# A β-sheet minibinder for a pentapeptide repeat protein

How do you cover an exposed tryptophan and its greasy neighbours while also satisfying the charges around them? That is the problem posed by this site on the pentapeptide repeat-containing protein from Magnetospirillum. Its loops present a hydrophobic patch bordered by an arginine, a histidine, asparagines and acidic side chains. All the structures and binding changes described here are computed predictions, not measurements.

Target sequence: MFEYQEDATLRINPPLVCLLTMLATSAWANDKENVNPSCQLVPEANCGWAELRKLKAPGIDLHDGQFMATRLDEAELAGANMSGSHLQLTNFYKANLRGVDFSQSHMHAVNLIGANLEGANLEGVNLLDANLSGANLKGAKIDRALWTAANLSGATWVDGRVCAQGSKGECR

Starting binder, 64 residues: MKESIKKALEEAEKSDKDQFVMFKYEDVFIAFQNIGNKAIYAVFTPDGEIHKFKTLEEVEEFLK

Co-folded model of the target and the binder:
Amino acid sequence: MFEYQEDATLRINPPLVCLLTMLATSAWANDKENVNPSCQLVPEANCGWAELRKLKAPGIDLHDGQFMATRLDEAELAGANMSGSHLQLTNFYKANLRGVDFSQSHMHAVNLIGANLEGANLEGVNLLDANLSGANLKGAKIDRALWTAANLSGATWVDGRVCAQGSKGECR
Amino acid sequence: MKESIKKALEEAEKSDKDQFVMFKYEDVFIAFQNIGNKAIYAVFTPDGEIHKFKTLEEVEEFLK
């Protein structure tokens, strides 16, 4: 099993023949201390508080994982499966989440500012207090999603209209 | 910081559970978890920054 340092140019699925060039986790600078060294990017992952900014992993299967308070800013996750995941306070600032399956996940207070959620599956998602300012939700599936107090200012709604500034809990 | 939040964080810190807890306070979120036998407190500010602390006193000082 390989675990790579945060580097946007690295592949997630290295061949087994590279096992002996194994990873070394360097000490994190400032607020990048590795709080959760057990994080592995697999289904049912235990990755709360992880530092995963700019992760490139389109199509990855991360269903039913724990990602509370994780940094995924600018991650490239198009088509990933994150269904049933705990994503409270996860940071997806400007992430590419096109077609991601978030169904049945917990996204309380998630940061989705400027994220691309085009065609994402948000069915049954809890988005209480989420920040979706400027996010693109065109074509997203939203049945049974909970939007209480979510910031939708400037977001592109599922039908393509732009939500008014001050939209909270609904696209006005 | 509200006394009810302070009490809840004190109770969470003393628990042997590793449950993630979070609270809304004014325009920030305060979160806590015991993870890997380490206590983590954090304040999530509206600008998208995460400010991590090891103790409740540091959180209270930050929020002054």
């Amino acid at each position: 099993m390989f675990e790579y340092q945060e580097d946007a140019t690295l592949r997630i699925n290295p061949p087994l023949v590279c096992l002996l060039t194994m990873l070394a986790t360097s000490a994190w600078a400032n607020d990048k201390e590795n709080v959760n060294p057990s994080c592995q990017l697999v289904p049912e992952a235990n990755c709360g508080w992880a530092e995963l900014r700019k992760l490139k992993a389109p199509g990855i299967d991360l269903h039913d994982g724990q990602f509370m308070a994780t940094r995924l800013d600018e991650a490239e996750l198009a088509g990933a499966n994150m269904s049933g995941s705990h994503l409270q306070l996860t940071n997806f600032y400007k992430a590419n989440l096109r077609g991601v399956d978030f169904s049945q996940s917990h996204m309380h207070a998630v940061n989705l500012i400027g994220a691309n959620l085009e065609g994402a599956n948000l069915e049954g998602v809890n988005l209480l207090d989420a920040n979706l300012s400027g996010a693109n939700l065109k074509g997203a599936k939203i049945d049974r999603a909970l939007w209480t107090a979510a910031n939708l200012s400037g977001a592109t709604w599922v039908d393509g209209r732009v939500c008014a500034q001050g939209s909270k809990g609904e696209c006005r | 910081m509200k006394e009810s939040i302070k009490k809840a964080l004190e109770e969470a810190e003393k628990s042997d559970k590793d449950q993630f807890v979070m609270f809304k306070y004014e325009d920030v979120f305060i979160a806590f978890q015991n993870i890997g036998n380490k206590a983590i407190y954090a304040v999530f500010t509206p600008d998208g920054e995460i400010h991590k602390f090891k103790t409740l006193e540091e959180v209270e000082e930050f929020l002054k």

The binder lays a four-stranded sheet across the site. Its A31, Q33, I35, I40 and A42 gather around target W49, while its F20, M22, F29 and F44 meet target L89. At the edges, binder K24 pairs with target D129, and binder I50 rests against target R71. Each candidate is built from the running best, initially this design, and every mutation is in the binder.

## The tryptophan patch and the aspartate edge

Introduce Q33E and I35T, and what you get is a large decline in predicted binding. Both original residues sit on strand 2 and touch target W49, with the glutamine also hydrogen-bonding to it. The candidate has no reliable pose. A charge and a hydroxyl may be poor company for the indole, but the two effects cannot be separated.

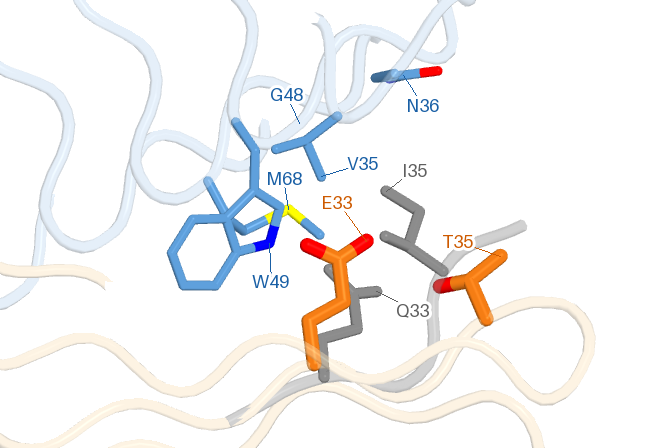
Q33E and I35T laid onto the earlier pose, with old side chains gray, new ones orange, and target residues including V35, N36 and W49 blue. Dashes in these pictures mark polar contacts in a single prediction; the text follows the consensus of the predictions, so the two can differ.

A42R is likely, relative to the running best, to be very detrimental to binding. The alanine on strand 3 puts just a methyl group against target W49, and with arginine there the binder cannot be placed with confidence. Presumably the long, charged side chain finds no room between sheet and ring.

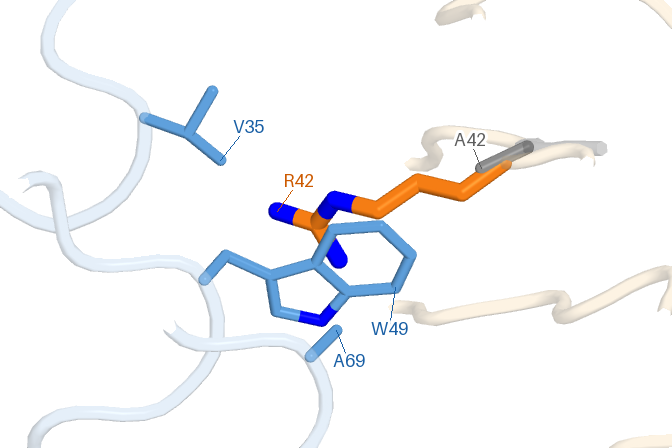
A42R laid onto the earlier pose, beside target V35, W49 and A69.

If you make K24Q, predicted binding goes down sharply, and no dependable complex emerges. The lysine on strand 1 lies against target D129 and forms a salt bridge with it. Glutamine could donate a hydrogen bond but brings no charge, so this single mutation suggests that the ion pair matters.

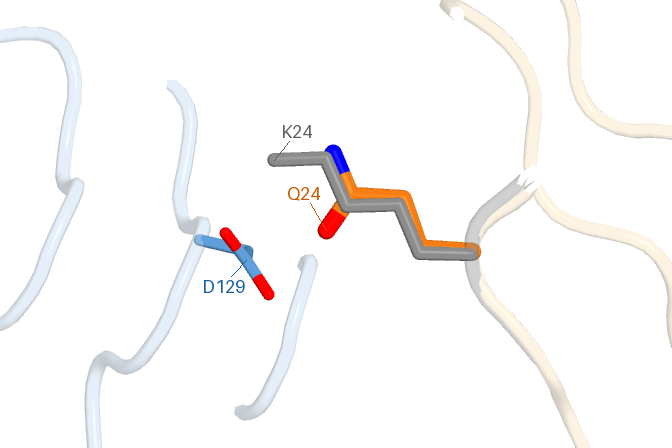
K24Q laid onto the earlier pose, beside target D129.

Introduce M22S with I40A, and you get a steep fall in modelled binding. Binder M22, on strand 1, touches target Q88, L89 and H108, while binder I40, on strand 3, covers target V35 and W49. The new pose is uncertain. Both mutations strip away nonpolar surface, and either could be responsible.

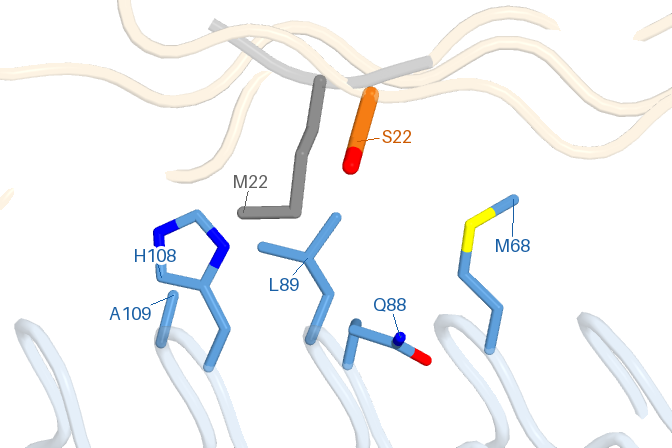
M22S near target Q88, L89 and H108.

The combination M22I, F29H, I40W and K52N is predicted to be strongly detrimental. It puts a branched side chain in place of the flexible methionine, a polar ring where binder F29 meets target L89, A109 and D129, and extra bulk beside target W49. Binder K52 only grazes the target to begin with. Without a trustworthy pose, no one cause can be picked out, and the starting design remains the running best.

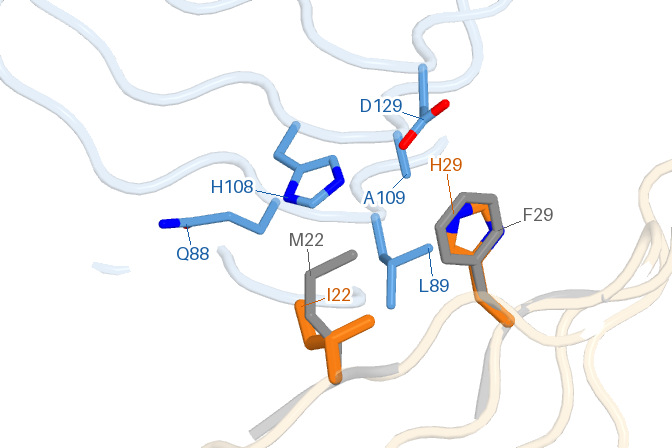
M22I and F29H laid onto the earlier pose, near target L89, H108 and D129.

## Strand 4 and the target's arginine

If you make I50P, predicted binding goes up, and this candidate becomes the running best. The isoleucine leans on target R71, whereas proline hardly reaches it. The binder shifts, so that its E49 forms a salt bridge with target R71 and its F29 meets target H108, although its F20 leaves target L89. The benefit probably comes from this repositioning more than from any contact of the proline itself.

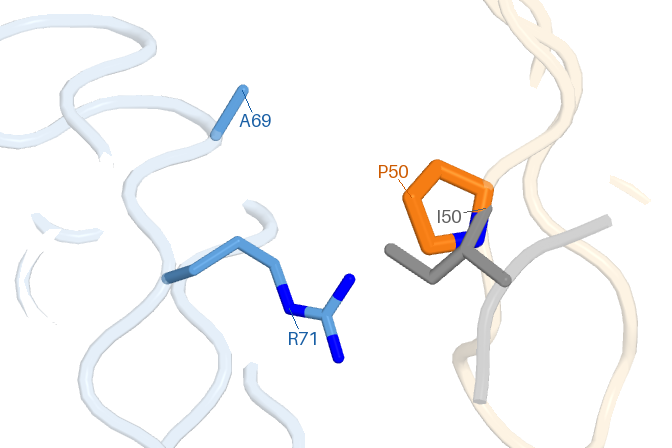
I50P beside target A69 and R71.

Introduce P50E and K52R, and what you get is an improvement in computed binding, so both are carried forward. Binder E50 now makes the salt bridge to target R71, taking over from binder E49. Binder K52 pairs with target E51 in the previous pose; the arginine instead hydrogen-bonds to the backbone of target W49 and A69 and lies against target R71. That brings two positive charges close together, which the new glutamate may help offset.

As the pose adjusts, binder P46 and G48 gain backbone hydrogen bonds to target N131 and N111, respectively, and binder F44 loses target A69. The richer polar network is a plausible explanation, but the credit belongs to the two mutations jointly.

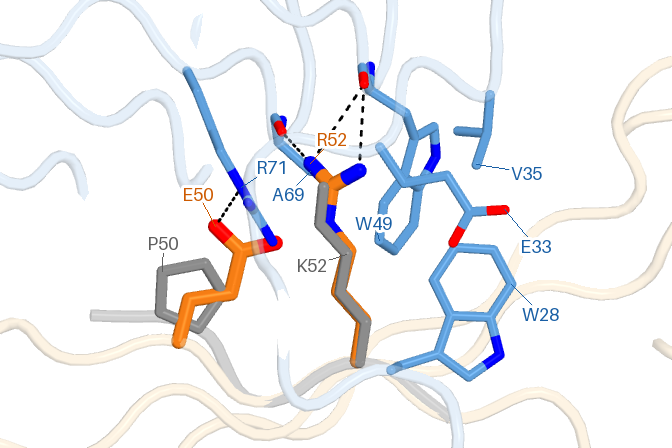
P50E and K52R, with the old binder laid onto the new pose, near target W49, A69 and R71.

## The hydrophobic patch and its polar rim

M22R with G48T is likely, relative to the running best, to be highly detrimental to binding. The first puts a charge where methionine covers target L89 and its neighbours. The second replaces the strand 4 glycine whose backbone bonds to target N111, perhaps in a conformation that threonine adopts poorly. No convincing pose is available to test either idea.

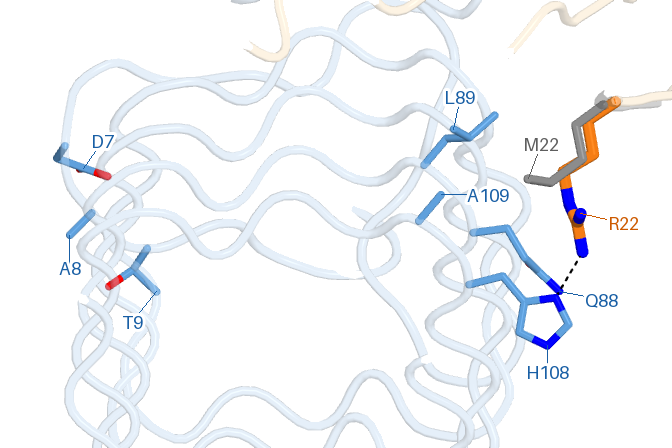
M22R near target Q88, L89, H108 and A109.

If you make F20Q and K64E, predicted binding drops a long way, and the binder's placement becomes unreliable. In the running best, F20 reaches from a loop to target F2, W49, M68, A69 and L89, whereas binder K64 has no lasting contact. Trading the ring for a polar amide is the likelier cause, though the charge reversal cannot be excluded.

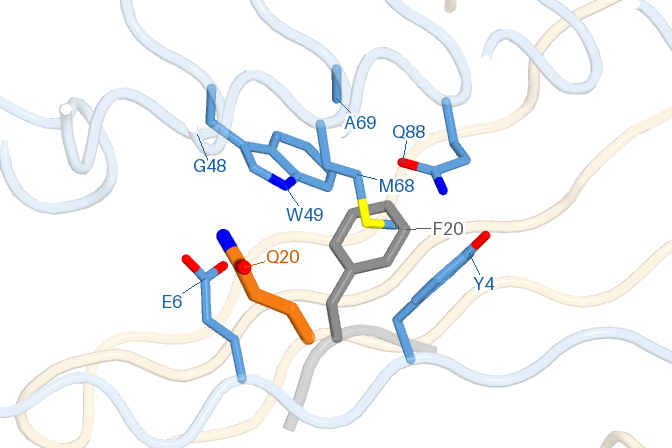
F20Q near target W49, M68 and A69.

Introduce F20L alone, and you get a decline in predicted binding. Leucine keeps target W49 and M68 but gives up target F2, A69 and L89. The pose also moves, costing binder M22 its contact with target Q88 and binder R52 its hydrogen bond to the backbone of target A69. Being hydrophobic is apparently not enough here, and the breadth of the ring seems to count.

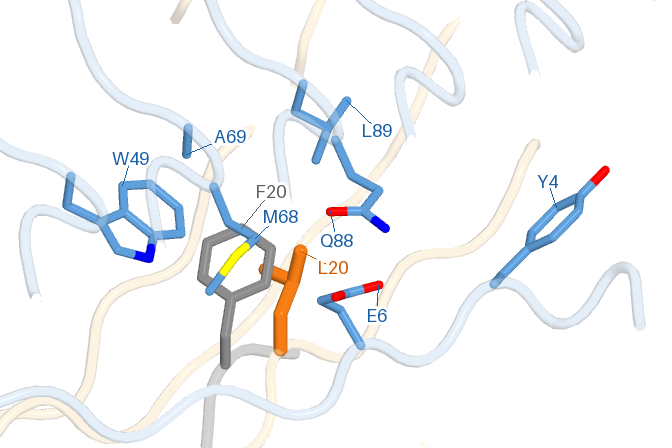
F20L near target W49, M68, A69 and L89.

E50D is expected to be about neutral for binding. The shorter acid still forms the salt bridge with target R71, and a shift in pose brings binder F44 back to target A69. Either carboxylate seems to serve, and the running best keeps its glutamate.

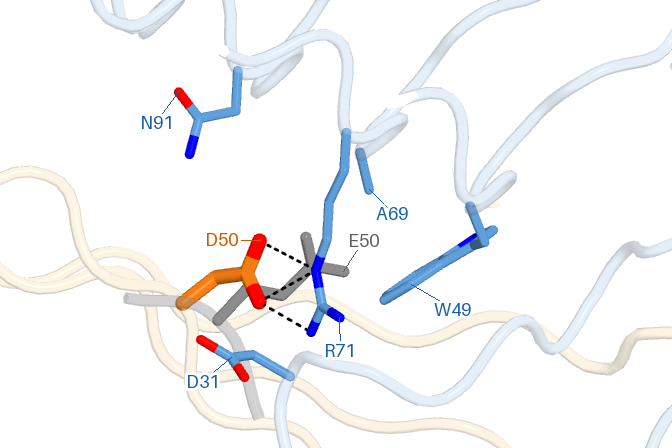
E50D near target A69, R71 and N91.

## Across the face of the sheet

If you make M22S, K24T, K54M and L63I, modelled binding goes down heavily, leaving no well-defined pose. The first two remove the methionine that covers target L89 and the lysine that pairs with target D129, the latter echoing K24Q. Binder K54 touches target W28 from a loop, and binder L63, in helix 2, makes no steady contact. Strand 1 is the natural suspect, though this candidate does not isolate it.

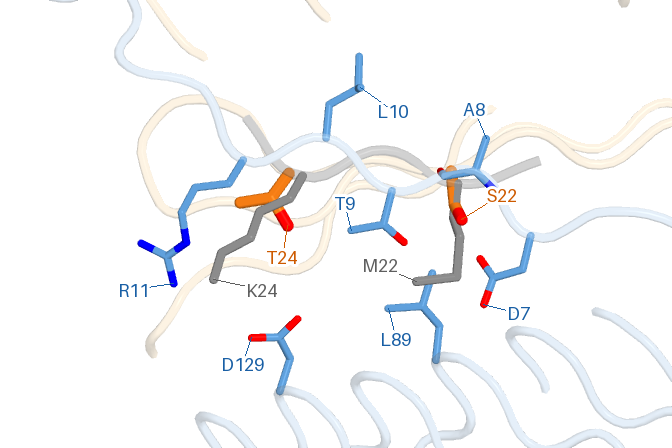
M22S and K24T laid onto the earlier pose, with target residues including L89 and D129.

Introduce Q19W, F32V, I35M and E58Y, and the result is a large loss of predicted binding. The pose shifts, yet little changes locally. Binder position 19 still has no steady partner, position 32 still skims target W49, and methionine at 35 lies against that ring as isoleucine does. Binder position 58 loses only a glancing touch on target T25. These contacts do not explain the loss.

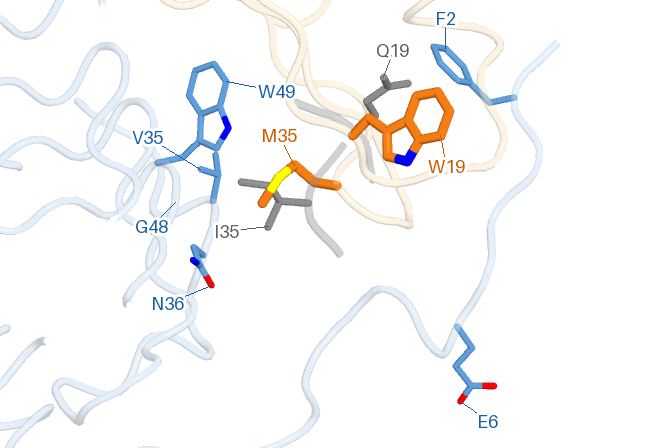
I35M and Q19W, with target residues including V35, N36 and W49.

F29Y is likely, relative to the running best, to be neutral for binding. On strand 2, tyrosine keeps the phenylalanine's contacts with target L89, A109 and D129. In a shifted pose it also rests on target H108 and hydrogen-bonds to both H108 and D129. Those bonds may only repay the cost of taking the hydroxyl out of water, and the running best is unchanged.

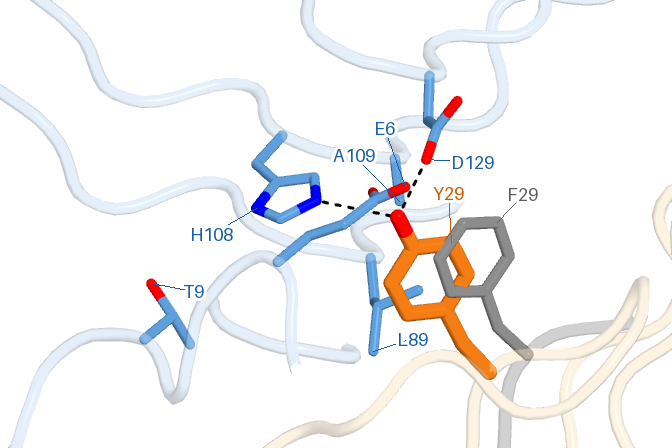
F29Y among target L89, H108, A109 and D129.

If you make Q19F, E26D, A42I and F44R, computed binding falls steeply. In the binder's loops, F19 picks up target A8, and position 26 still has no steady contact. On strand 3, I42 keeps touching target W49, while R44 retains the contact with target L89 and adds a hydrogen bond to its backbone. The binder moves, however, and loses both its M22 contact with target Q88 and its P46 bond to target N131. Extra bulk and charge over the hydrophobic patch may unseat the sheet, but no mutation is tested alone.

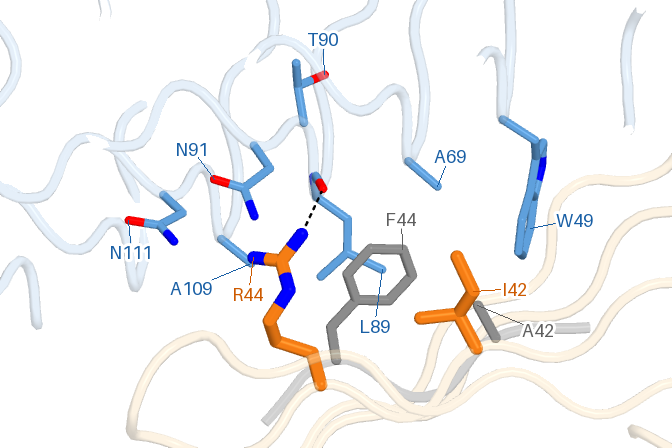
F44R and A42I near target W49, A69 and L89.

Introduce D18N, F29Y, I35V and A42G, and what you get is better predicted binding and a new running best. Binder N18, like the aspartate, has no steady contact, and Y29 again hydrogen-bonds to target H108 and D129. Binder position 35 exchanges target W49 for target N36. Glycine at 42 scarcely meets target W49, and in the shifted pose binder F44 gains both that ring and target A69. Removing the methyl may let the sheet settle differently around the indole. Since F29Y alone is neutral, the gain seems to need at least one of the other mutations, but which is unresolved.

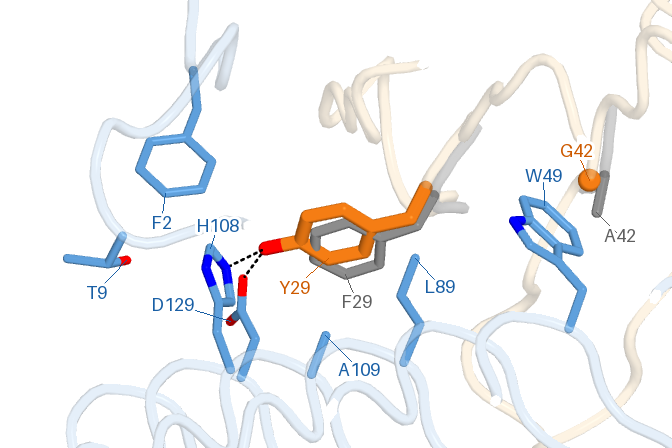
F29Y and A42G near target W49, L89, H108 and D129.

## The interface as a whole

This last candidate is the best overall and is predicted to bind far better than the starting design. It carries D18N, F29Y, I35V, A42G, I50E (by way of proline) and K52R, and its interface is modelled with confidence.

Final binder: MKESIKKALEEAEKSDKNQFVMFKYEDVYIAFQNVGNKAIYGVFTPDGEEHRFKTLEEVEEFLK

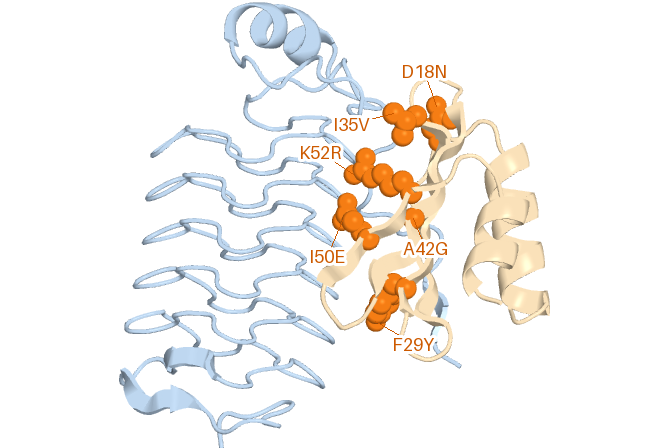
The final complex, with the target pale blue, the binder pale orange and side chains that differ from the start as orange spheres.

The predictions favor a largely nonpolar cover for target W49, M68, A69 and L89. On the binder, that means a broad aromatic ring at 20, where even leucine falls short, and a very small residue at 42. Binder M22, Q33, I40 and F44 complete the cover and look worth keeping, as does G48 with its backbone hydrogen bond, although each is changed only alongside other mutations.

At the rim, the predictions favor complementary charges: a lysine at binder position 24 for target D129, and either acid at 50 for target R71. An arginine at 52 accompanies that acid, bonding to the target's backbone and, in the final pose, to target E51. Binder position 29 accepts phenylalanine or tyrosine. The things to avoid are a neutral residue at 24, a bulky charged one at 42, and, more tentatively, polar or charged replacements over the hydrophobic patch. An added hydrogen bond does not by itself promise better predicted binding.